# Side-chain replacements in a minibinder for a bacterial 4Fe-4S domain-containing protein

Target, a bacterial 4Fe-4S domain-containing protein: MLVDRVHLNLVNIEWMPTSTKFNAIIDLQPDIGDLLPYLATEIRGCTYFHGTNELNYMERGHIIAIRPKQITVTALQDEAEARQVCEELKRMINGVHDRRDSITPTWRKQARVGPLTVYRELPQTNCGECGEPTCMAFAARVVSREMPASHCGPLLLQEYESNRERLWVILEQAEYDVE

Starting minibinder: RRFRELSEEDEDILDQIIQRVVQFAGQADDEEEAIEALGDFAPIHLSPPVTKEQAKRVARLYFDDEFDEDALFEVLQ

Predicted starting complex, target first:
Amino acid sequence: MLVDRVHLNLVNIEWMPTSTKFNAIIDLQPDIGDLLPYLATEIRGCTYFHGTNELNYMERGHIIAIRPKQITVTALQDEAEARQVCEELKRMINGVHDRRDSITPTWRKQARVGPLTVYRELPQTNCGECGEPTCMAFAARVVSREMPASHCGPLLLQEYESNRERLWVILEQAEYDVE
Amino acid sequence: RRFRELSEEDEDILDQIIQRVVQFAGQADDEEEAIEALGDFAPIHLSPPVTKEQAKRVARLYFDDEFDEDALFEVLQ
Repeated sequence: MLVDRVHLNLVNIEWMPTSTKFNAIIDLQPDIGDLLPYLATEIRGCTYFHGTNELNYMERGHIIAIRPKQITVTALQDEAEARQVCEELKRMINGVHDRRDSITPTWRKQARVGPLTVYRELPQTNCGECGEPTCMAFAARVVSREMPASHCGPLLLQEYESNRERLWVILEQAEYDVE
Repeated sequence: RRFRELSEEDEDILDQIIQRVVQFAGQADDEEEAIEALGDFAPIHLSPPVTKEQAKRVARLYFDDEFDEDALFEVLQ
């Protein structure tokens, strides 16, 4: 077990005092820097460049950054959620470590889908039917895996069939749920 | 070939700030507070550093419902 005990700090966002959410800072005892290329292979949609020695990705609306001795997680509701996410991260890291001999490391990986890629296929009318104020905000929610692209009602109409077909291919290849 | 890498870096910077603006707006009860918070955050945490003034202009685009690709590129030029 590579990661056994961690130090979890919940941090209010000092520069945003009215925020109701927290960021977590997870200090690791071991240096896991040598594992990052293996994590990059296993984590869907992550960004990793060996020279920056940091891997980041998005999961359920959280931005997760994994560094050699520290992990940060954004947009947590409370301590219970932070502890649950922390335990999920420990299990994932330890699992990758246990299987590392069967994993081909990836020394450079760029996330396959960002908000701009999604946005370019959206109607860009900012109609608000999805509940987001702009199509770019909706695109960001899709990329963070908070909602499926099908929540853009206009995108489902015949007039956007070509856009939808291109976007569905992109999202499915990046392992996104389109519905 | 570096042409593709330069384009990918520009998009990566934009993708990062887009995600942070949407996140900060979702955390804030006050528009001006969210704008100031992003301004304080970006020079410290985005790479290459986005200036405080660039970050605040991007946040303003979000709250003014002008949050589109062309406007974002203009701010970050």

All structures and binding changes described here were computed predictions, not experimental observations.

## E8D and D40Y

This mutant was predicted to destabilize the complex severely. In the starting binder, Glu8 of helix 1 only grazed the target's Arg108, and Asp40 of helix 2 had no lasting partner. The mutant could not be placed reliably on the target, and those sparse contacts did not explain why. The starting design remained the current lead.

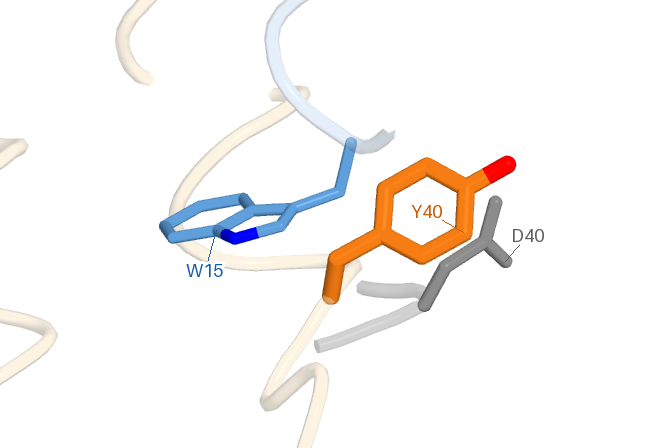
D40Y near the target's Trp15, with the old side chain in gray, the new one in orange and target residues in blue. Dashes in these pictures mark polar contacts in a single prediction; a bond that most other predictions lack is treated as absent in the text.

## E5N and E8R

The predicted stability of the complex was essentially unchanged. Binder position 5, in a loop, had no steady contact as either Glu or Asn. Reversing the charge at position 8 cost only the faint contact with the target's Arg108, suggesting that it mattered little. Neither replacement was kept.

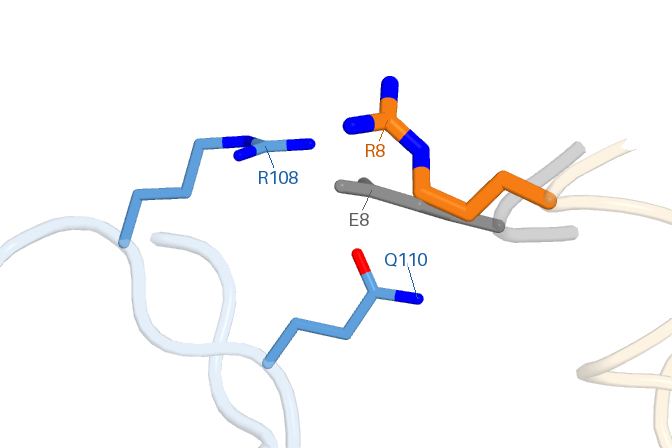
E8R with the target's Arg108 and Gln110.

## I18W and H45F

A large destabilization was predicted, and the pair was discarded. The binder's Ile18, on helix 1, had rested against a nonpolar patch formed by the target's Pro115, Leu116 and Met136, whereas His45 on helix 2 had no steady partner. No dependable binding arrangement emerged for the mutant. An indole ring may have been too large for the patch, although H45F could also have contributed.

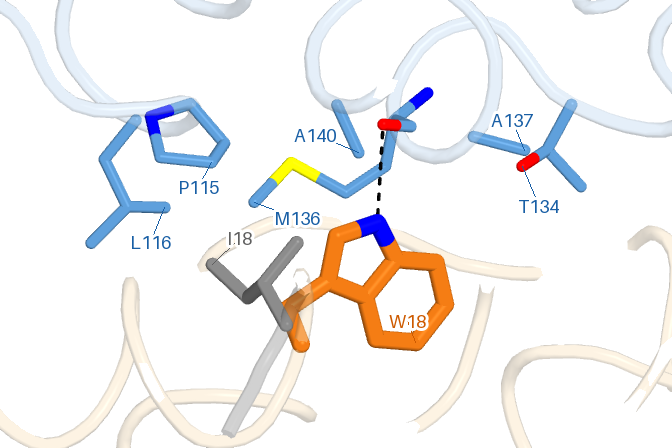
I18W among the target's Pro115, Leu116, Thr134, Met136, Ala137 and Ala140.

## I18Y and E33Y

These replacements were predicted to destabilize the complex greatly and were dropped. Besides changing Ile18, they removed the binder's Glu33, which had lain against the target's Pro17 and Thr18 from helix 2. The mutant's placement was uncertain. Both aromatic residues tried at position 18 were consistent with a site suited to a compact aliphatic group, but neither was tested alone.

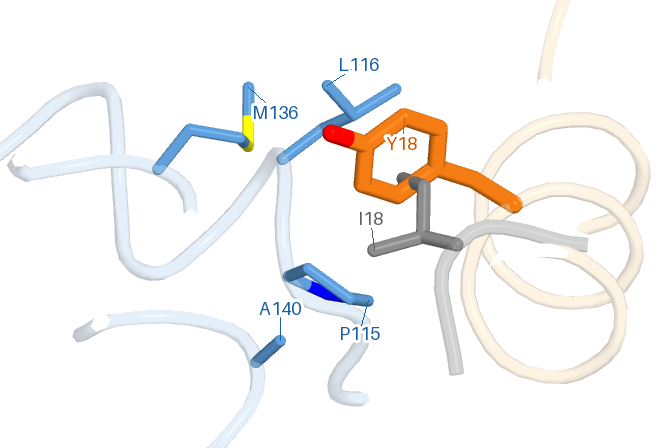
I18Y beside the target's Pro115, Leu116, Met136 and Ala140.

## V22L and E33D

The model predicted a less stable complex, so the current lead stood. Val22 of the binder's helix 1 had fitted against the target's Ala137 and Ala140, and the mutant gave no trustworthy structure for comparison. Alanines let a neighboring helix approach closely, so leucine may have crowded them. Alternatively, the shorter Asp33 may have fallen short of the target's Pro17 and Thr18.

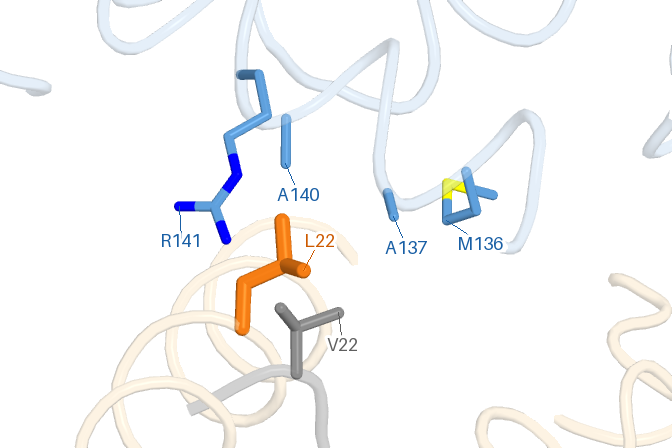
V22L facing the target's Met136, Ala137, Ala140 and Arg141.

## Q23N and F24L

This helix 1 mutant was predicted neither to stabilize nor to destabilize the complex appreciably. The binder's Gln23 had touched the target's Ile63 and Ala75 and hydrogen-bonded to Thr74; the shorter Asn23 bonded to the backbone of Gly61 instead. Leu24 retained only a trace of the phenylalanine's contact with the target's Met16. The substitute hydrogen bond may have offset the lost packing. The pair was not adopted.

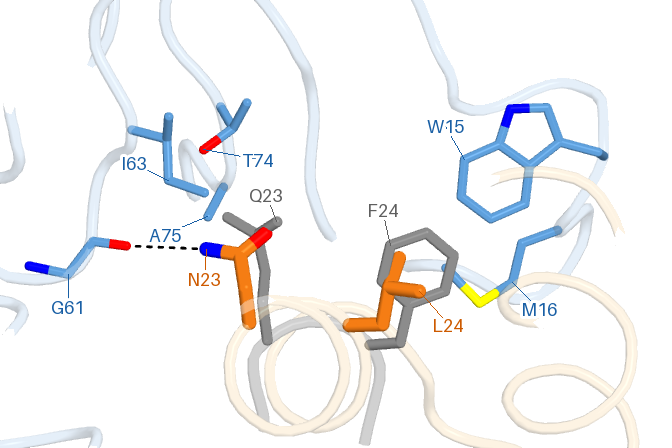
Q23N and F24L with the target's Trp15, Met16, Gly61, Ile63, Thr74 and Ala75.

## A28P and D29L

Predicted stability again stayed about level. Both original residues, in the loop after the binder's helix 1, had brushed the target's Thr18. Pro28 instead brushed Thr20, and Leu29 settled against Met16. As the binder shifted, its Leu38 met the target's Trp15 and its Val22 backbone hydrogen-bonded to the target's Arg141. The added contacts brought no net benefit, and the current lead was retained.

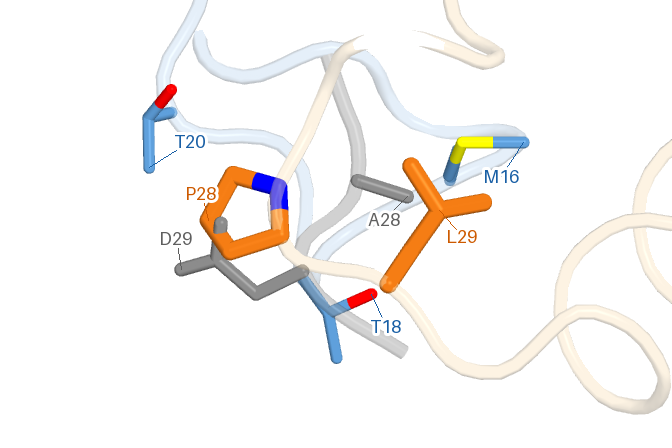
D29L and A28P near the target's Met16, Thr18 and Thr20.

## Q27E and D65G

This pair was predicted to stabilize the complex and became the current lead. Gln27 of the binder's helix 1 had leaned on the target's Lys21, but Glu27 had no steady partner. In a binder loop, Gly65 kept the aspartate's light contacts with the target's Asn126 and Thr134 and lost that with Pro133. Elsewhere, the binder's Glu8 reached the target's His50. These changes did not readily explain the gain, though glycine may have let the loop adopt a more comfortable conformation.

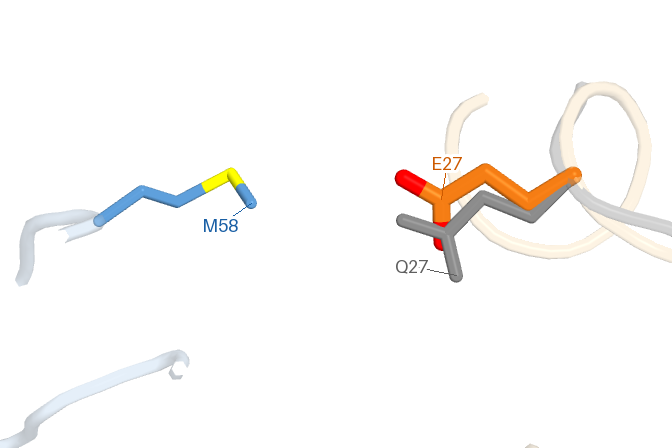
Q27E near the target's Met58, with the old binder superposed on the new pose.

## A37G and L72E

The complex was predicted to be strongly destabilized, and the mutant was set aside. Binder position 37, in helix 2, skimmed the target's Trp15 as either Ala or Gly. In helix 4, Glu72 lost the leucine's slight contact with the target's Met136. The binder moved, and its Glu8 and Asp12 left the target's Phe49, His50 and Gly51, although new contacts formed with Met58 and Asn126. Glycine in a helix and a charge in place of leucine could each have weakened the binder's own fold.

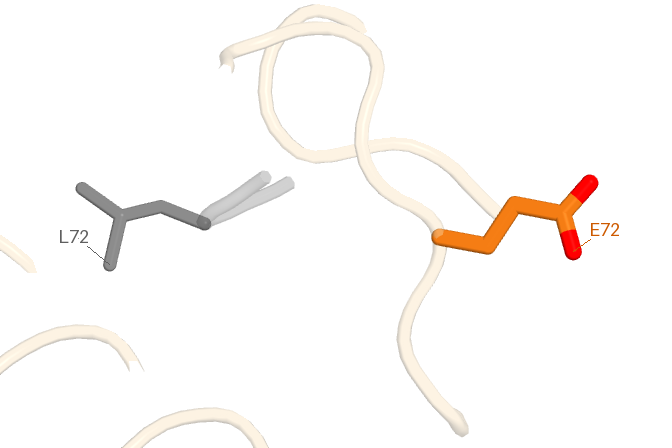
L72E, with the old binder superposed on the new pose and no target residue close enough to draw.

## R2Y and G65I

These loop replacements were predicted to destabilize the complex sharply and were not kept. The binder's Arg2 had no steady contact, while Gly65 lay at the edge of the target's Asn126 and Thr134. The mutant yielded no reliable arrangement. A β-branched isoleucine may have resisted a backbone turn accessible to both glycine and aspartate, though R2Y could not be ruled out.

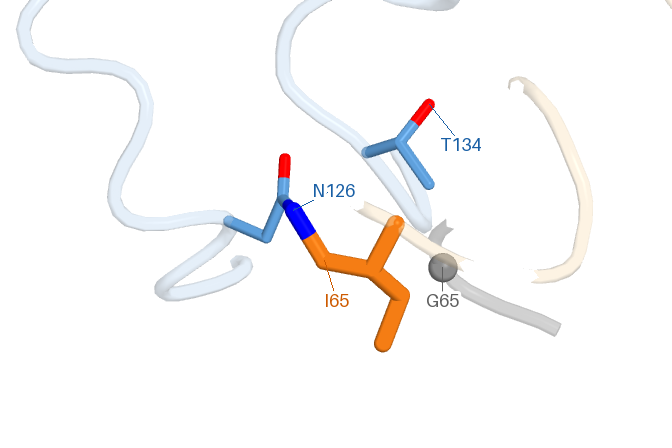
G65I beside the target's Asn126 and Thr134.

## Q16R and H45E

Little change in stability was predicted. In the current lead, the binder's Gln16 on helix 1 touched the target's Phe49 and hydrogen-bonded to Thr52, while His45 hydrogen-bonded to the target's Arg67 and Thr72 and lay against Thr74. Arg16 had no steady partner, and Glu45 merely grazed the target's Trp15. The binder shifted, perhaps compensating: its Gln19 met the target's Met58 and the Ala140 backbone, and its Gln23 bonded to the Gly61 backbone. The current lead was unchanged.

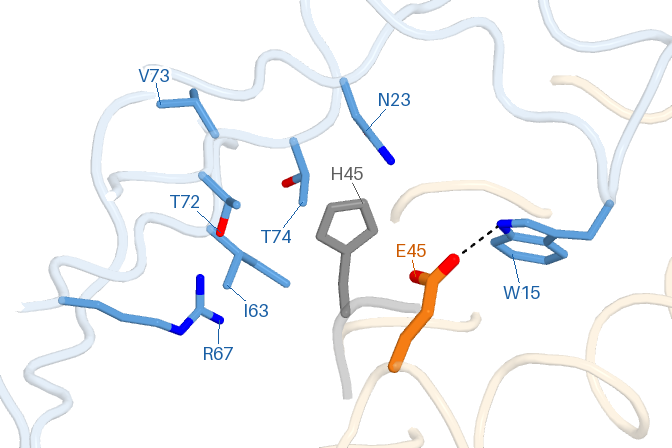
H45E with the target's Trp15, Asn23, Ile63, Arg67, Thr72, Val73 and Thr74.

## D40R and F67L

A more stable complex was predicted, making this mutant the current lead. The binder's Asp40 had touched the target's Ile13, whereas Arg40 lay against Trp15 and hydrogen-bonded to its backbone. Arginine suits such a site because its long, flexible chain can cover a ring while its tip donates hydrogen bonds. In a binder loop, Leu67 exchanged the phenylalanine's packing on the target's Thr134 and Met136 for glancing contacts with Tyr119 and Met136.

The binder also repositioned, giving up contacts with the target's Phe49 and His50. Its Gln19 engaged the target's Met58 and Ala140, and its Phe24 reached Met16. Arg40 was a plausible source of the gain, but its effect was not isolated.

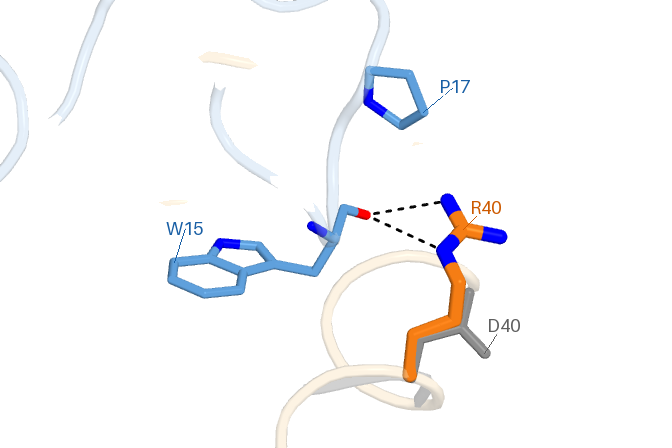
D40R with the target's Trp15 and Pro17, with the old binder superposed on the new pose.

## E27R and E33R

This double charge reversal was predicted to destabilize the complex substantially and was rejected. The binder's Glu27 had by then come to rest on the target's Met16 and Lys21. Arg27 formed a salt bridge with the target's Glu146 but sat close to the positive Lys21 and Arg141. Arg33 lost the glutamate's packing on the target's Met16 and hydrogen bond to Thr18, scarcely reaching Glu14. Repulsion and a loosened hold on Met16 probably outweighed the salt bridge and the contacts regained by the binder's Gln23.

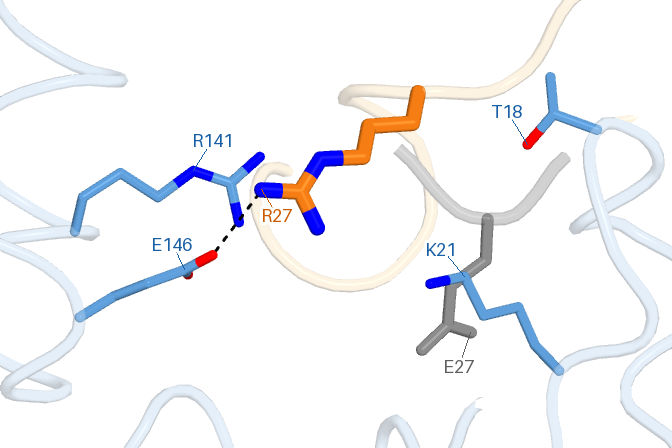
E27R among the target's Thr18, Lys21, Arg141 and Glu146, with the old binder superposed on the new pose.

## D15N and G26D

These helix 1 replacements were predicted to stabilize the complex and were carried forward. Like the aspartate, the binder's Asn15 lay against the target's Gly114 and Pro115 and hydrogen-bonded to the Leu116 backbone, so no charge appeared necessary there. Gly26 had hardly reached the target's Arg141, but Asp26 formed a salt bridge with it, despite the nearby negative Glu146. The binder's Gln23 also recovered its hydrogen bond to the target's Thr74, while Glu27 left Lys21. The salt bridge was an attractive explanation, though removing a helical glycine or the charge at position 15 could also have helped.

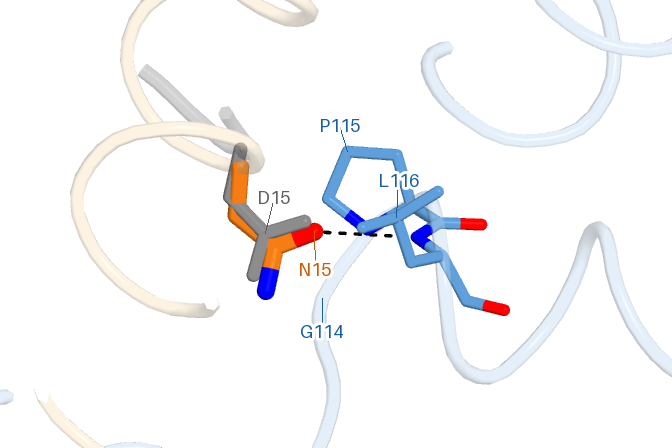
D15N against the target's Gly114, Pro115 and Leu116.

## A37P and D64S

The prediction was for a much less stable complex, and the pair was not retained. The binder's Ala37 had nestled against the target's Trp15 and Met16, but Pro37 kept only Trp15. The binder's Phe24 and Ala28 also lost contact with Trp15 and Met16, respectively. Position 64, in helix 3, had no steady partner before or after. Proline lacks the amide hydrogen that helices rely on and may have distorted helix 2.

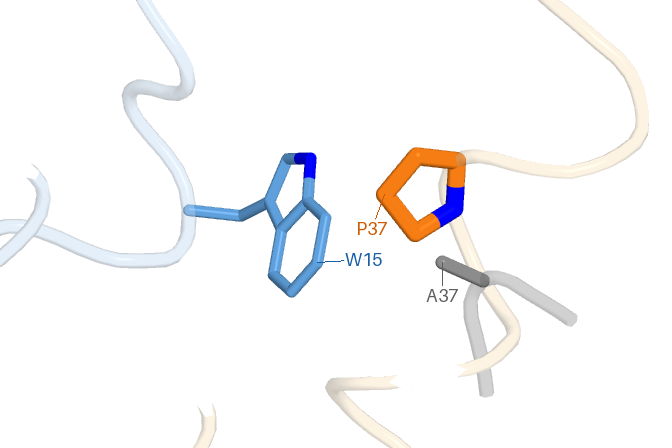
A37P beside the target's Trp15.

## The final design

The best design combined D15N, G26D, Q27E, D40R, D65G and F67L. It was predicted to form a far more stable complex than the starting binder, with a confidently modelled interface.

Final sequence: RRFRELSEEDEDILNQIIQRVVQFADEADDEEEAIEALGRFAPIHLSPPVTKEQAKRVARLYFDGELDEDALFEVLQ

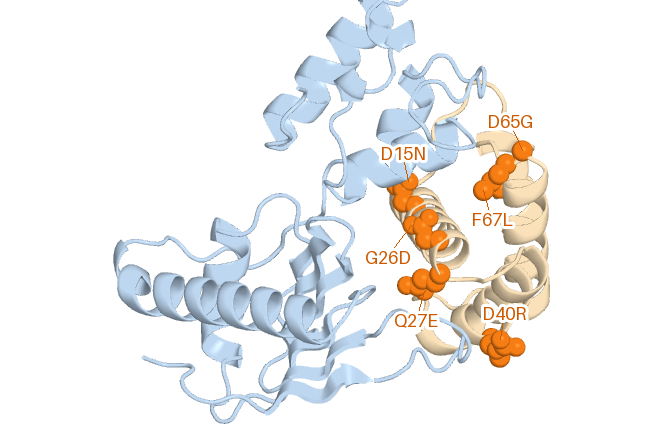
The whole final complex, with the target in pale blue, the binder in pale orange and side chains that differ from the start as orange spheres.

## What the target wants from a binder

The predictions favored compact nonpolar side chains along binder helix 1: Leu14 and Ile18 at the target patch of Pro115, Leu116 and Met136, and Val22 against Ala140. Polar binder residues flanked them, with Asn15 and Gln19 bonding to the target's backbone and Gln23 to Thr74. Acidic binder residues met the target's arginines, Glu11 and Glu69 pairing with Arg120 and Asp26 with Arg141.

The target's Trp15 and Met16 formed a second anchor, enclosed by the binder's Phe24, Glu27, Ala28, Glu33, Ala37, Arg40, Phe41 and His45. The favored designs had a small helix-forming residue at 37, a long hydrogen-bond donor at 40, a glutamate at 33 reaching the target's Thr18, and glycine at loop position 65.

The predictions disfavored mutants with aromatic rings at binder positions 18 or 40, a larger residue at 22, positive charge at 27, any of the tested substitutes for Glu33, glycine or proline at 37, isoleucine at 65, or glutamate at 72. Because every replacement came with a partner, each of these preferences remained an inference.